The surface this nanobody covered, on a polymerase beta nucleotidyltransferase domain-containing protein from Thermoproteaceae, centred on a strand with exposed backbone. Around it lay several helices offering mostly nonpolar side chains and a few charged ones.

Target: MRLVYRIDVETALERIRPILSKRRLAVLFGSALYSQEVHDIDILIDGRDLEEALRLAAELELAIRAPADVVPLELAPPCLVAEALAKGVIITADPDYLDGAAYLAVGQCQDLLLKLREVGIIL

Starting nanobody: EVQLVESGGGLVQPGGSLRLSCAASGRTFIINAMGWFRQAPGKGRELVASIIDYNDSTYYPDSVEGRFTISRDNAKRMVYLQMNSLRAEDTAVYYCAAERGGVGSGEYDYWGQGTQVTVSS

This is the structural model for those sequences.
């Protein structure tokens, strides 16, 4: 059983922005874009350091008093990254890093979808 | 759920100035960029100014650069377009628009109803 939290996402963003301001990339994605009742707040960050991501998630959770999930971009599925970068709220970004990450994720996601179509899993 | 309402349009003589305002309401935190577009009769919509939320980077096409300035007031959830040295060719309906999310798709998801600007002697 998972708890649902009612979160004022604008206020949450104000509280977490200073914590995330040093990142090369931080993007809000997931259900908080569409609802104030969520299981957690989802954040995509630069890099591949899972231990750092877990520590950051704990820090964010304290700031917003609700669960936070921090996903390193290099450990995430490419289509998840592509959608997060396409539809998410950019909290902070180095523009060159963002452009490179988006280009790579879109290409990797399109390649995966093509392969799935070739083997008959999707149309 | 973002609503945009433009104001400030009107009739102005060539060489004059106007300032357009755009009030944003609703879930404005989802907006990554704001823009001003214009549409003259029988023509497509043309971007004339944009500003990116996270770094305030601005863009203007050559046709208005140096004459138009986009700015914003985050406390009031307002975006402005200062238009100086107006010409007859600037006559159009001006729209405020907002881009949800993402790396520069160029797709603006939210639109106001527009405000008429007429530059005429």
């Amino acid at each position: 059983m998972r708890l649902v939290y009612r979160i004022d996402v604008e206020t949450a963003l104000e509280r977490i922005r200073p914590i995330l301001s040093k990142r090369r990339l931080a993007v809000l994605f997931g259900s908080a874009l569409y609802s104030q009742e969520v299981h957690d707040i989802d954040i995509l960050i630069d890099g591949r350091d899972l231990e750092e991501a877990l520590r950051l998630a704990a820090e964010l959770e304290l700031a917003i008093r609700a669960p936070a999930d921090v996903v390193p971009l290099e450990l995430a599925p490419p289509c998840l990254v592509a959608e997060a970068l396409a539809k998410g709220v950019i909290i902070t970004a180095d523009p060159d890093y963002l452009d490179g990450a988006a280009y790579l994720a879109v290409g990797q996601c399109q390649d995966l979808l093509l392969k799935l179509r070739e083997v008959g899993i999707i149309l | 759920e973002v609503q945009l309402v433009e104001s400030g349009g009107g009739l102005v003589q060539p060489g004059g100035s106007l300032r357009l305002s755009c009030a944003a309401s609703g879930r404005t935190f989802i907006i990554n960029a704001m823009g001003w577009f214009r549409q003259a009769p029988g023509k497509g919509r043309e971007l004339v100014a944009s500003i990116i939320d996270y770094n305030d980077s601005t863009y203007y096409p050559d046709s208005v650069e140096g004459r138009f300035t986009i700015s914003r007031d985050n406390a009031k959830r307002m975006v402005y377009l200062q238009m100086n040295s107006l010409r007859a060719e600037d006559t159009a309906v001006y729209y405020c628009a907002a881009e949800r999310g993402g790396v520069g798709s160029g797709e603006y998801d939210y639109w106001g109803q527009g405000t008429q600007v007429t530059v005429s002697s």

Numbering is sequential along each chain, with no antibody scheme applied. Nothing was measured at the bench: all structures were modelled, and each effect was judged by how a prediction model rated the interface.

At the start, the binder's CDR1 placed F29 against target V9, E10 and L13, while its R27 and N32 hydrogen-bonded to target backbone. CDR2's Y54 rested on the strand, CDR3's G102 and V103 bonded backbone to backbone with the target, and framework R77 formed a salt bridge with target E10. Each step made one change to the incumbent, the best design up to that point.

## Step 1: Y54I

Y54I scored far below the incumbent. The CDR2 tyrosine had lain against target I90 and A93, and with isoleucine the model could not place the binder reliably. A broad ring probably covered this stretch of strand better than a short, branched side chain could.

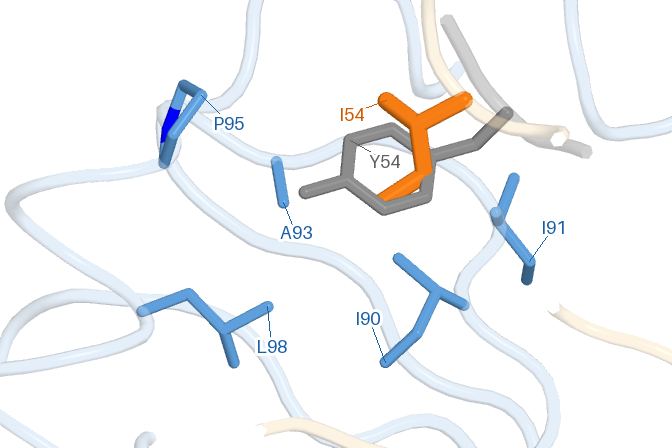
Y54I near target I90 and A93, with the old side chain gray, the new one orange and target residues blue. Each close-up shows one of several predicted models, with close polar atoms joined by dashes; the text goes by what most predictions agree on, which may be fewer bonds.

## Step 2: N32T

Predicted binding was essentially unchanged by N32T. Threonine lost the asparagine's hydrogen bonds to the backbone of target G88 and I90 and made no lasting contact, while binder F29 picked up target V89. Those bonds therefore looked dispensable, but with no gain, N32 stayed.

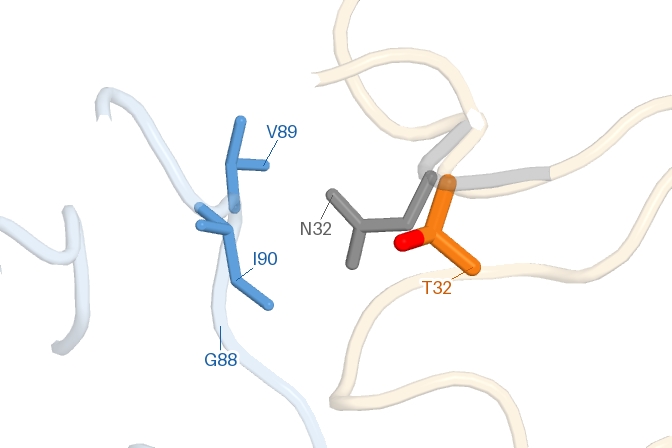
N32T beside target G88, V89 and I90.

## Step 3: G101L

G101L was predicted to be severely damaging. This CDR3 glycine had only brushed target A86, K87 and G88, yet leucine left no dependable complex. The loop may have lacked room for a side chain there, or needed a backbone shape that glycine adopts easily.

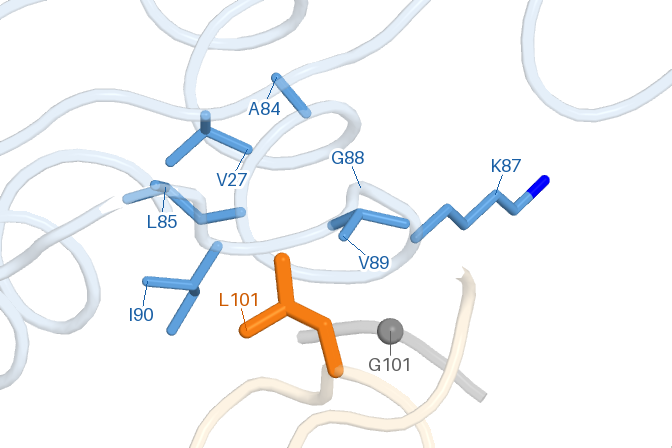
G101L near target K87, G88 and V89.

## Step 4: I30K

With I30K, predicted affinity fell. The CDR1 isoleucine had grazed target L33 and V89, and the lysine variant's placement was uncertain. A charge presumably suited those nonpolar neighbours poorly.

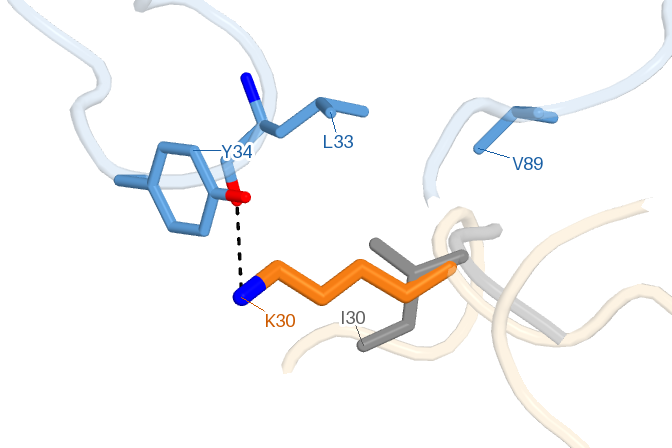
I30K with target L33, Y34 and V89.

## Step 5: V103L

V103L was predicted to be tolerated, scoring about level with the incumbent. In CDR3, valine had bonded to the backbone of target L85 and nestled against L85, L98 and A102. Leucine kept only the A102 contact, so the contacts did not explain the even result. Valine was retained.

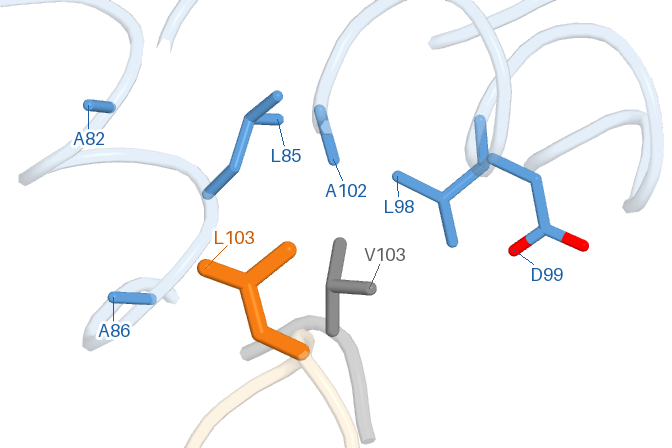
V103L among target L85, L98 and A102.

## Step 6: F29K

Predicted binding was much weaker with F29K. The phenylalanine had pressed against target V9, E10 and L13, and without it no credible pose emerged. Lysine could in principle pair with E10, but the site seemed to need the ring's broad nonpolar face.

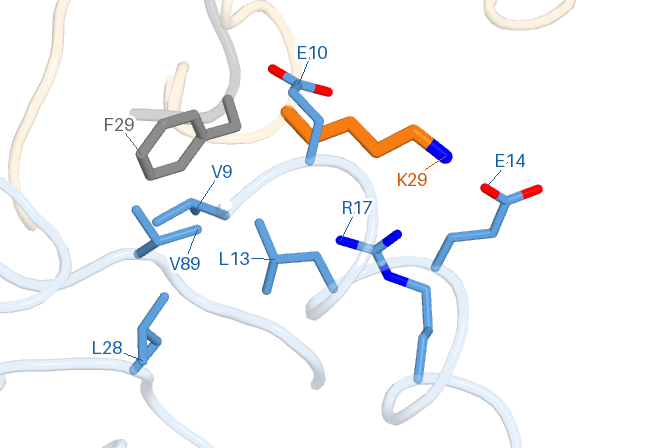
F29K facing target V9, E10 and L13.

## Step 7: G102D

G102D sharply reduced predicted binding. The glycine had made backbone hydrogen bonds with target A86 and G88, and the aspartate variant could not be docked with confidence. Such a close approach between chains likely left little space for a side chain, especially a charged one.

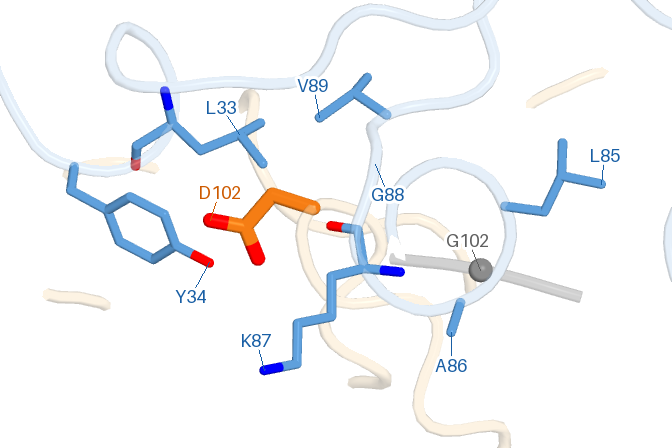
G102D laid onto the earlier design's pose, near target A86 and G88.

## Step 8: E99R

E99R scored above the incumbent and replaced it. Neither side chain at this CDR3 position touched the target consistently, so contacts offered no explanation. Reversing the charge may have altered the loop's shape or the longer-range electrostatics.

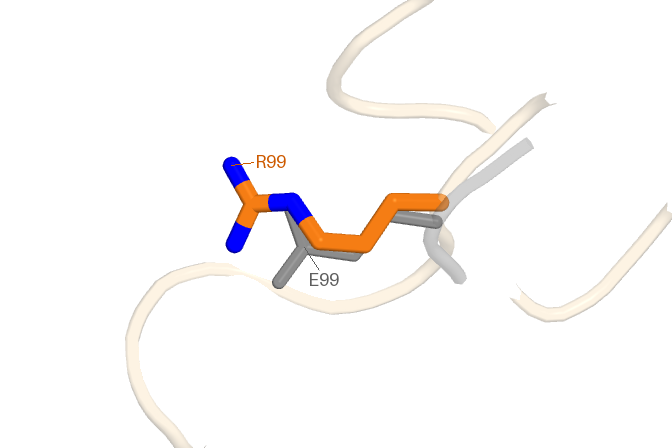
E99R, with no target residue close enough to draw.

## Step 9: N32D

Predicted affinity fell steeply with N32D. Asparagine had bonded to the backbone of target G88 and I90 and leaned on I90, whereas aspartate gave no trustworthy pose. Since threonine had shed those bonds harmlessly, the likelier problem was a negative charge close to backbone carbonyls.

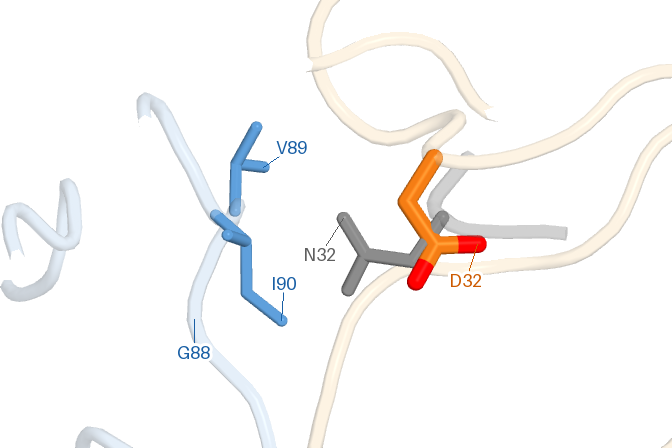
N32D against target G88, V89 and I90.

## Step 10: I30G

I30G was predicted to be highly damaging. The light contact with target L33 and V89 gave way to an unresolved binding mode. Taken with the lysine result, this suggested that nonpolar bulk here supported the interface or the shape of CDR1.

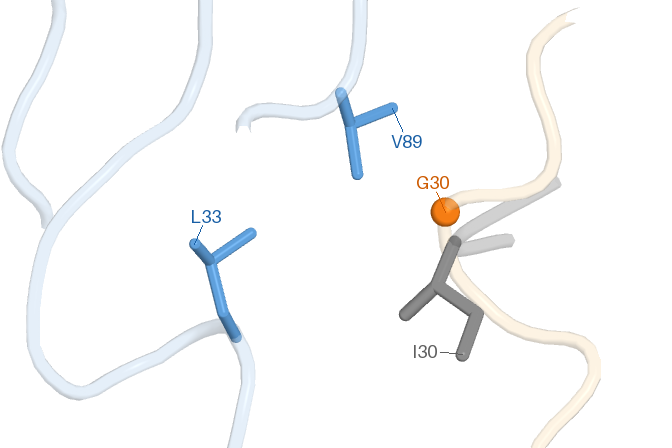
I30G next to target L33 and V89.

## Step 11: N55I

N55I scored well below the incumbent, by a large margin. The CDR2 asparagine had merely skimmed target P95, too little to explain why the isoleucine variant found no reliable position. Asparagine often stabilises turns, so the loop carrying Y54 may have been disturbed.

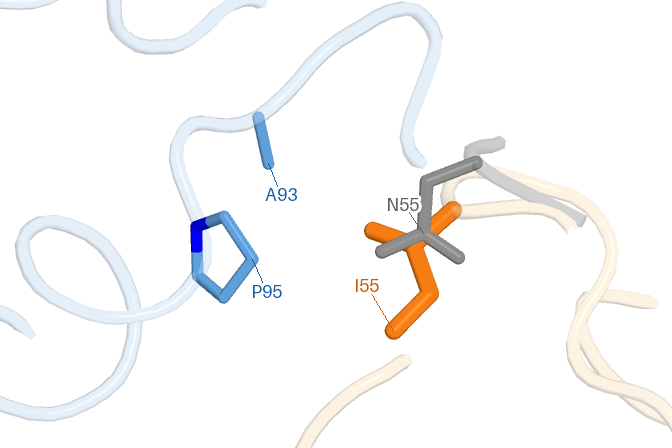
N55I near target A93 and P95.

## Step 12: T28S

Predicted binding was weaker after T28S. In CDR1, threonine had made glancing contact with target E10, and serine made none that persisted. That was thin evidence for a cause, though the lost methyl group might have helped steady the loop beside F29.

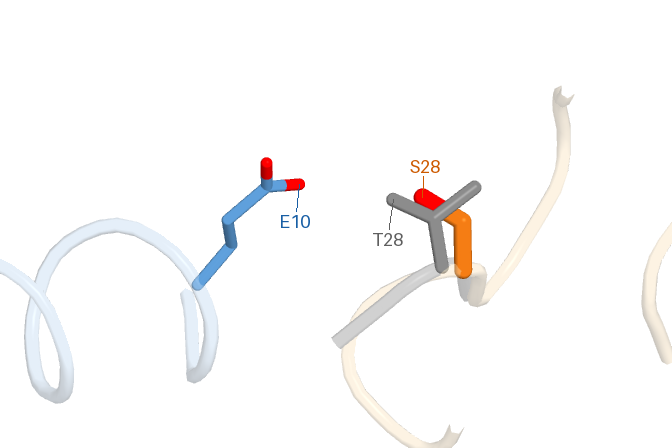
T28S beside target E10.

## Step 13: V103Y

V103Y improved predicted binding and was carried forward with E99R. Tyrosine kept valine's backbone bond to target L85 and its contacts with L85, L98 and A102, and it also lay against D99 and hydrogen-bonded to it. Elsewhere, binder Y54 traded target L98 for T92, and binder G102 lost a backbone bond to L85. The gain plausibly came from a ring that covered the nonpolar patch while presenting a hydroxyl to its acidic edge.

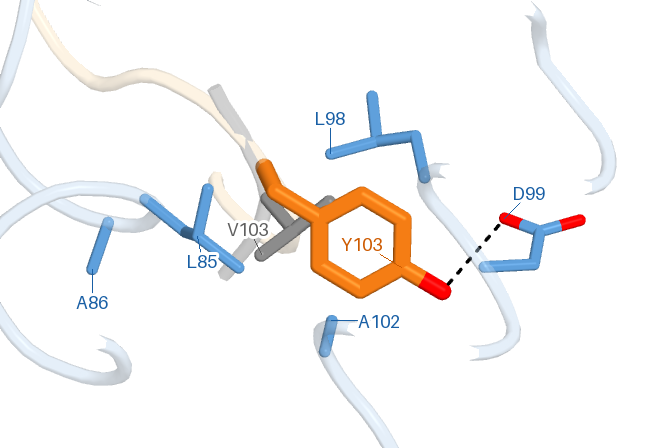
V103Y among target L85, L98, D99 and A102.

## Step 14: F29I

With F29I, predicted binding was far weaker. The ring's contacts with target V9, E10 and L13 were replaced by no convincing arrangement. Isoleucine is hydrophobic too, so size or flatness apparently mattered as well.

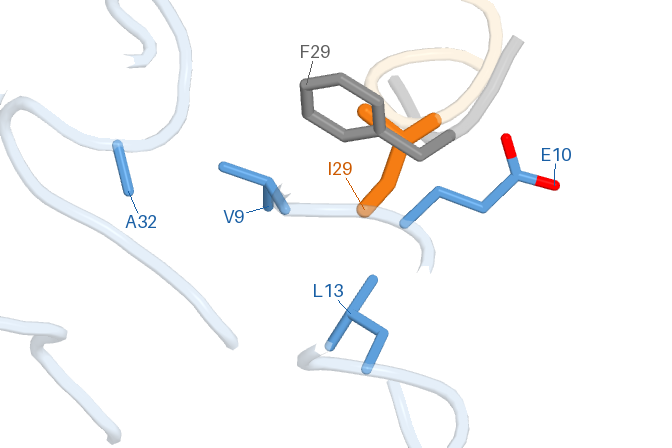
F29I near target V9, E10 and L13.

## Step 15: F29L

F29L also scored far below the incumbent. Leucine branches farther from the backbone than isoleucine, but it likewise yielded no secure pose against target V9, E10 and L13. All the substitutions here pointed to a need for the aromatic ring.

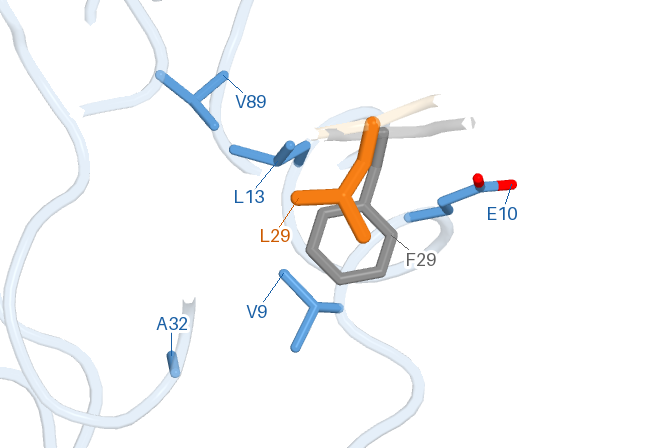
F29L with target V9, E10 and L13.

## Step 16: R100L

R100L lowered predicted affinity. The CDR3 arginine had rested against target Y34, while leucine only grazed K87 and G88. Binder R27 gained a hydrogen bond to the backbone of target A32, evidently without making up the loss. Arginine's reach and flat guanidinium group probably suited the tyrosine better.

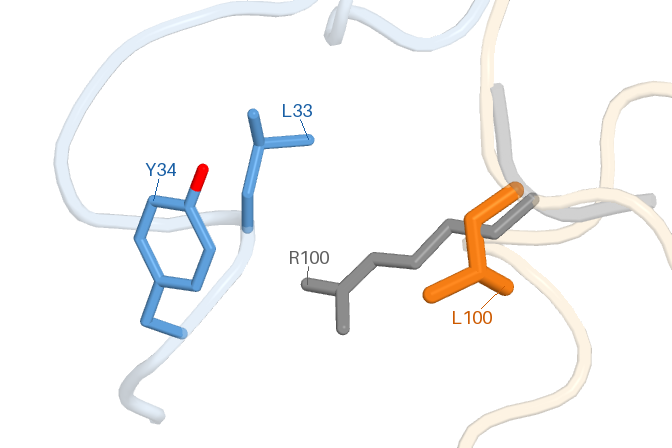
R100L near target L33 and Y34.

## Step 17: I52E

I52E was predicted to be advantageous and joined the incumbent. Neither isoleucine nor glutamate at this CDR2 position held a steady contact with the target, leaving the gain unexplained by the interface. An effect within the nanobody was one possibility.

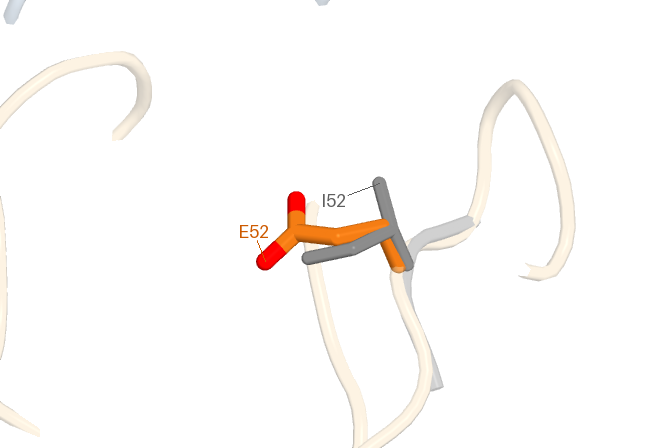
I52E, with no target residue within drawing range.

## Step 18: Y103K

Predicted binding was greatly reduced by Y103K. Lysine formed a salt bridge with target D99 but gave up tyrosine's backbone bond to L85 and its packing against L85, L98, D99 and A102. Binder R100 also lost its contact with target Y34 and its bond to the L33 backbone. An ion pair seemed a poor substitute for the nonpolar contact that valine, leucine and tyrosine had each provided to some degree.

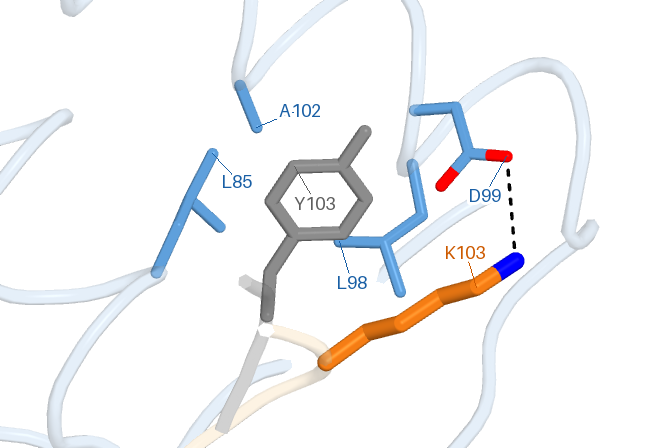
Y103K among target L85, L98, D99 and A102.

## The resulting design

The best design overall carried E99R, V103Y and I52E. It scored far above the start, and its interface was predicted with confidence.

Final nanobody: EVQLVESGGGLVQPGGSLRLSCAASGRTFIINAMGWFRQAPGKGRELVASIEDYNDSTYYPDSVEGRFTISRDNAKRMVYLQMNSLRAEDTAVYYCAARRGGYGSGEYDYWGQGTQVTVSS

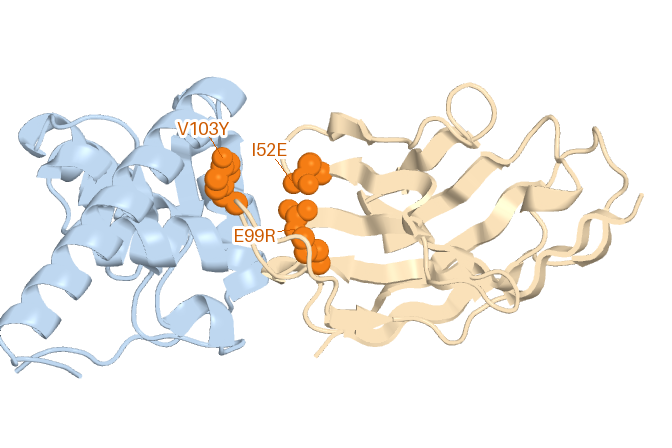
The whole final complex, with the target pale blue, the binder pale orange and the side chains that differ from the start as orange spheres.

The predictions favored aromatic side chains at three binder positions: F29 against target V9, E10 and L13; Y54 over target I90, T92 and A93; and Y103 on target L85, L98 and A102, with a hydrogen bond to D99. Along the target's exposed backbone they favored glycine at binder 101 and 102 and a neutral polar residue at 32. Binder R100 was preferred for reaching target L33 and Y34, while R27 and R77 also made contacts but were never varied.

At the margins, the models preferred keeping binder T28, I30 and N55, and they favored R99 and E52 for reasons the contacts did not reveal. They argued against aliphatic replacements at binder 29 and 54, lysine at 29, 30 or 103, aspartate at 32 or 102, and assuming that a residue with little contact is free to change.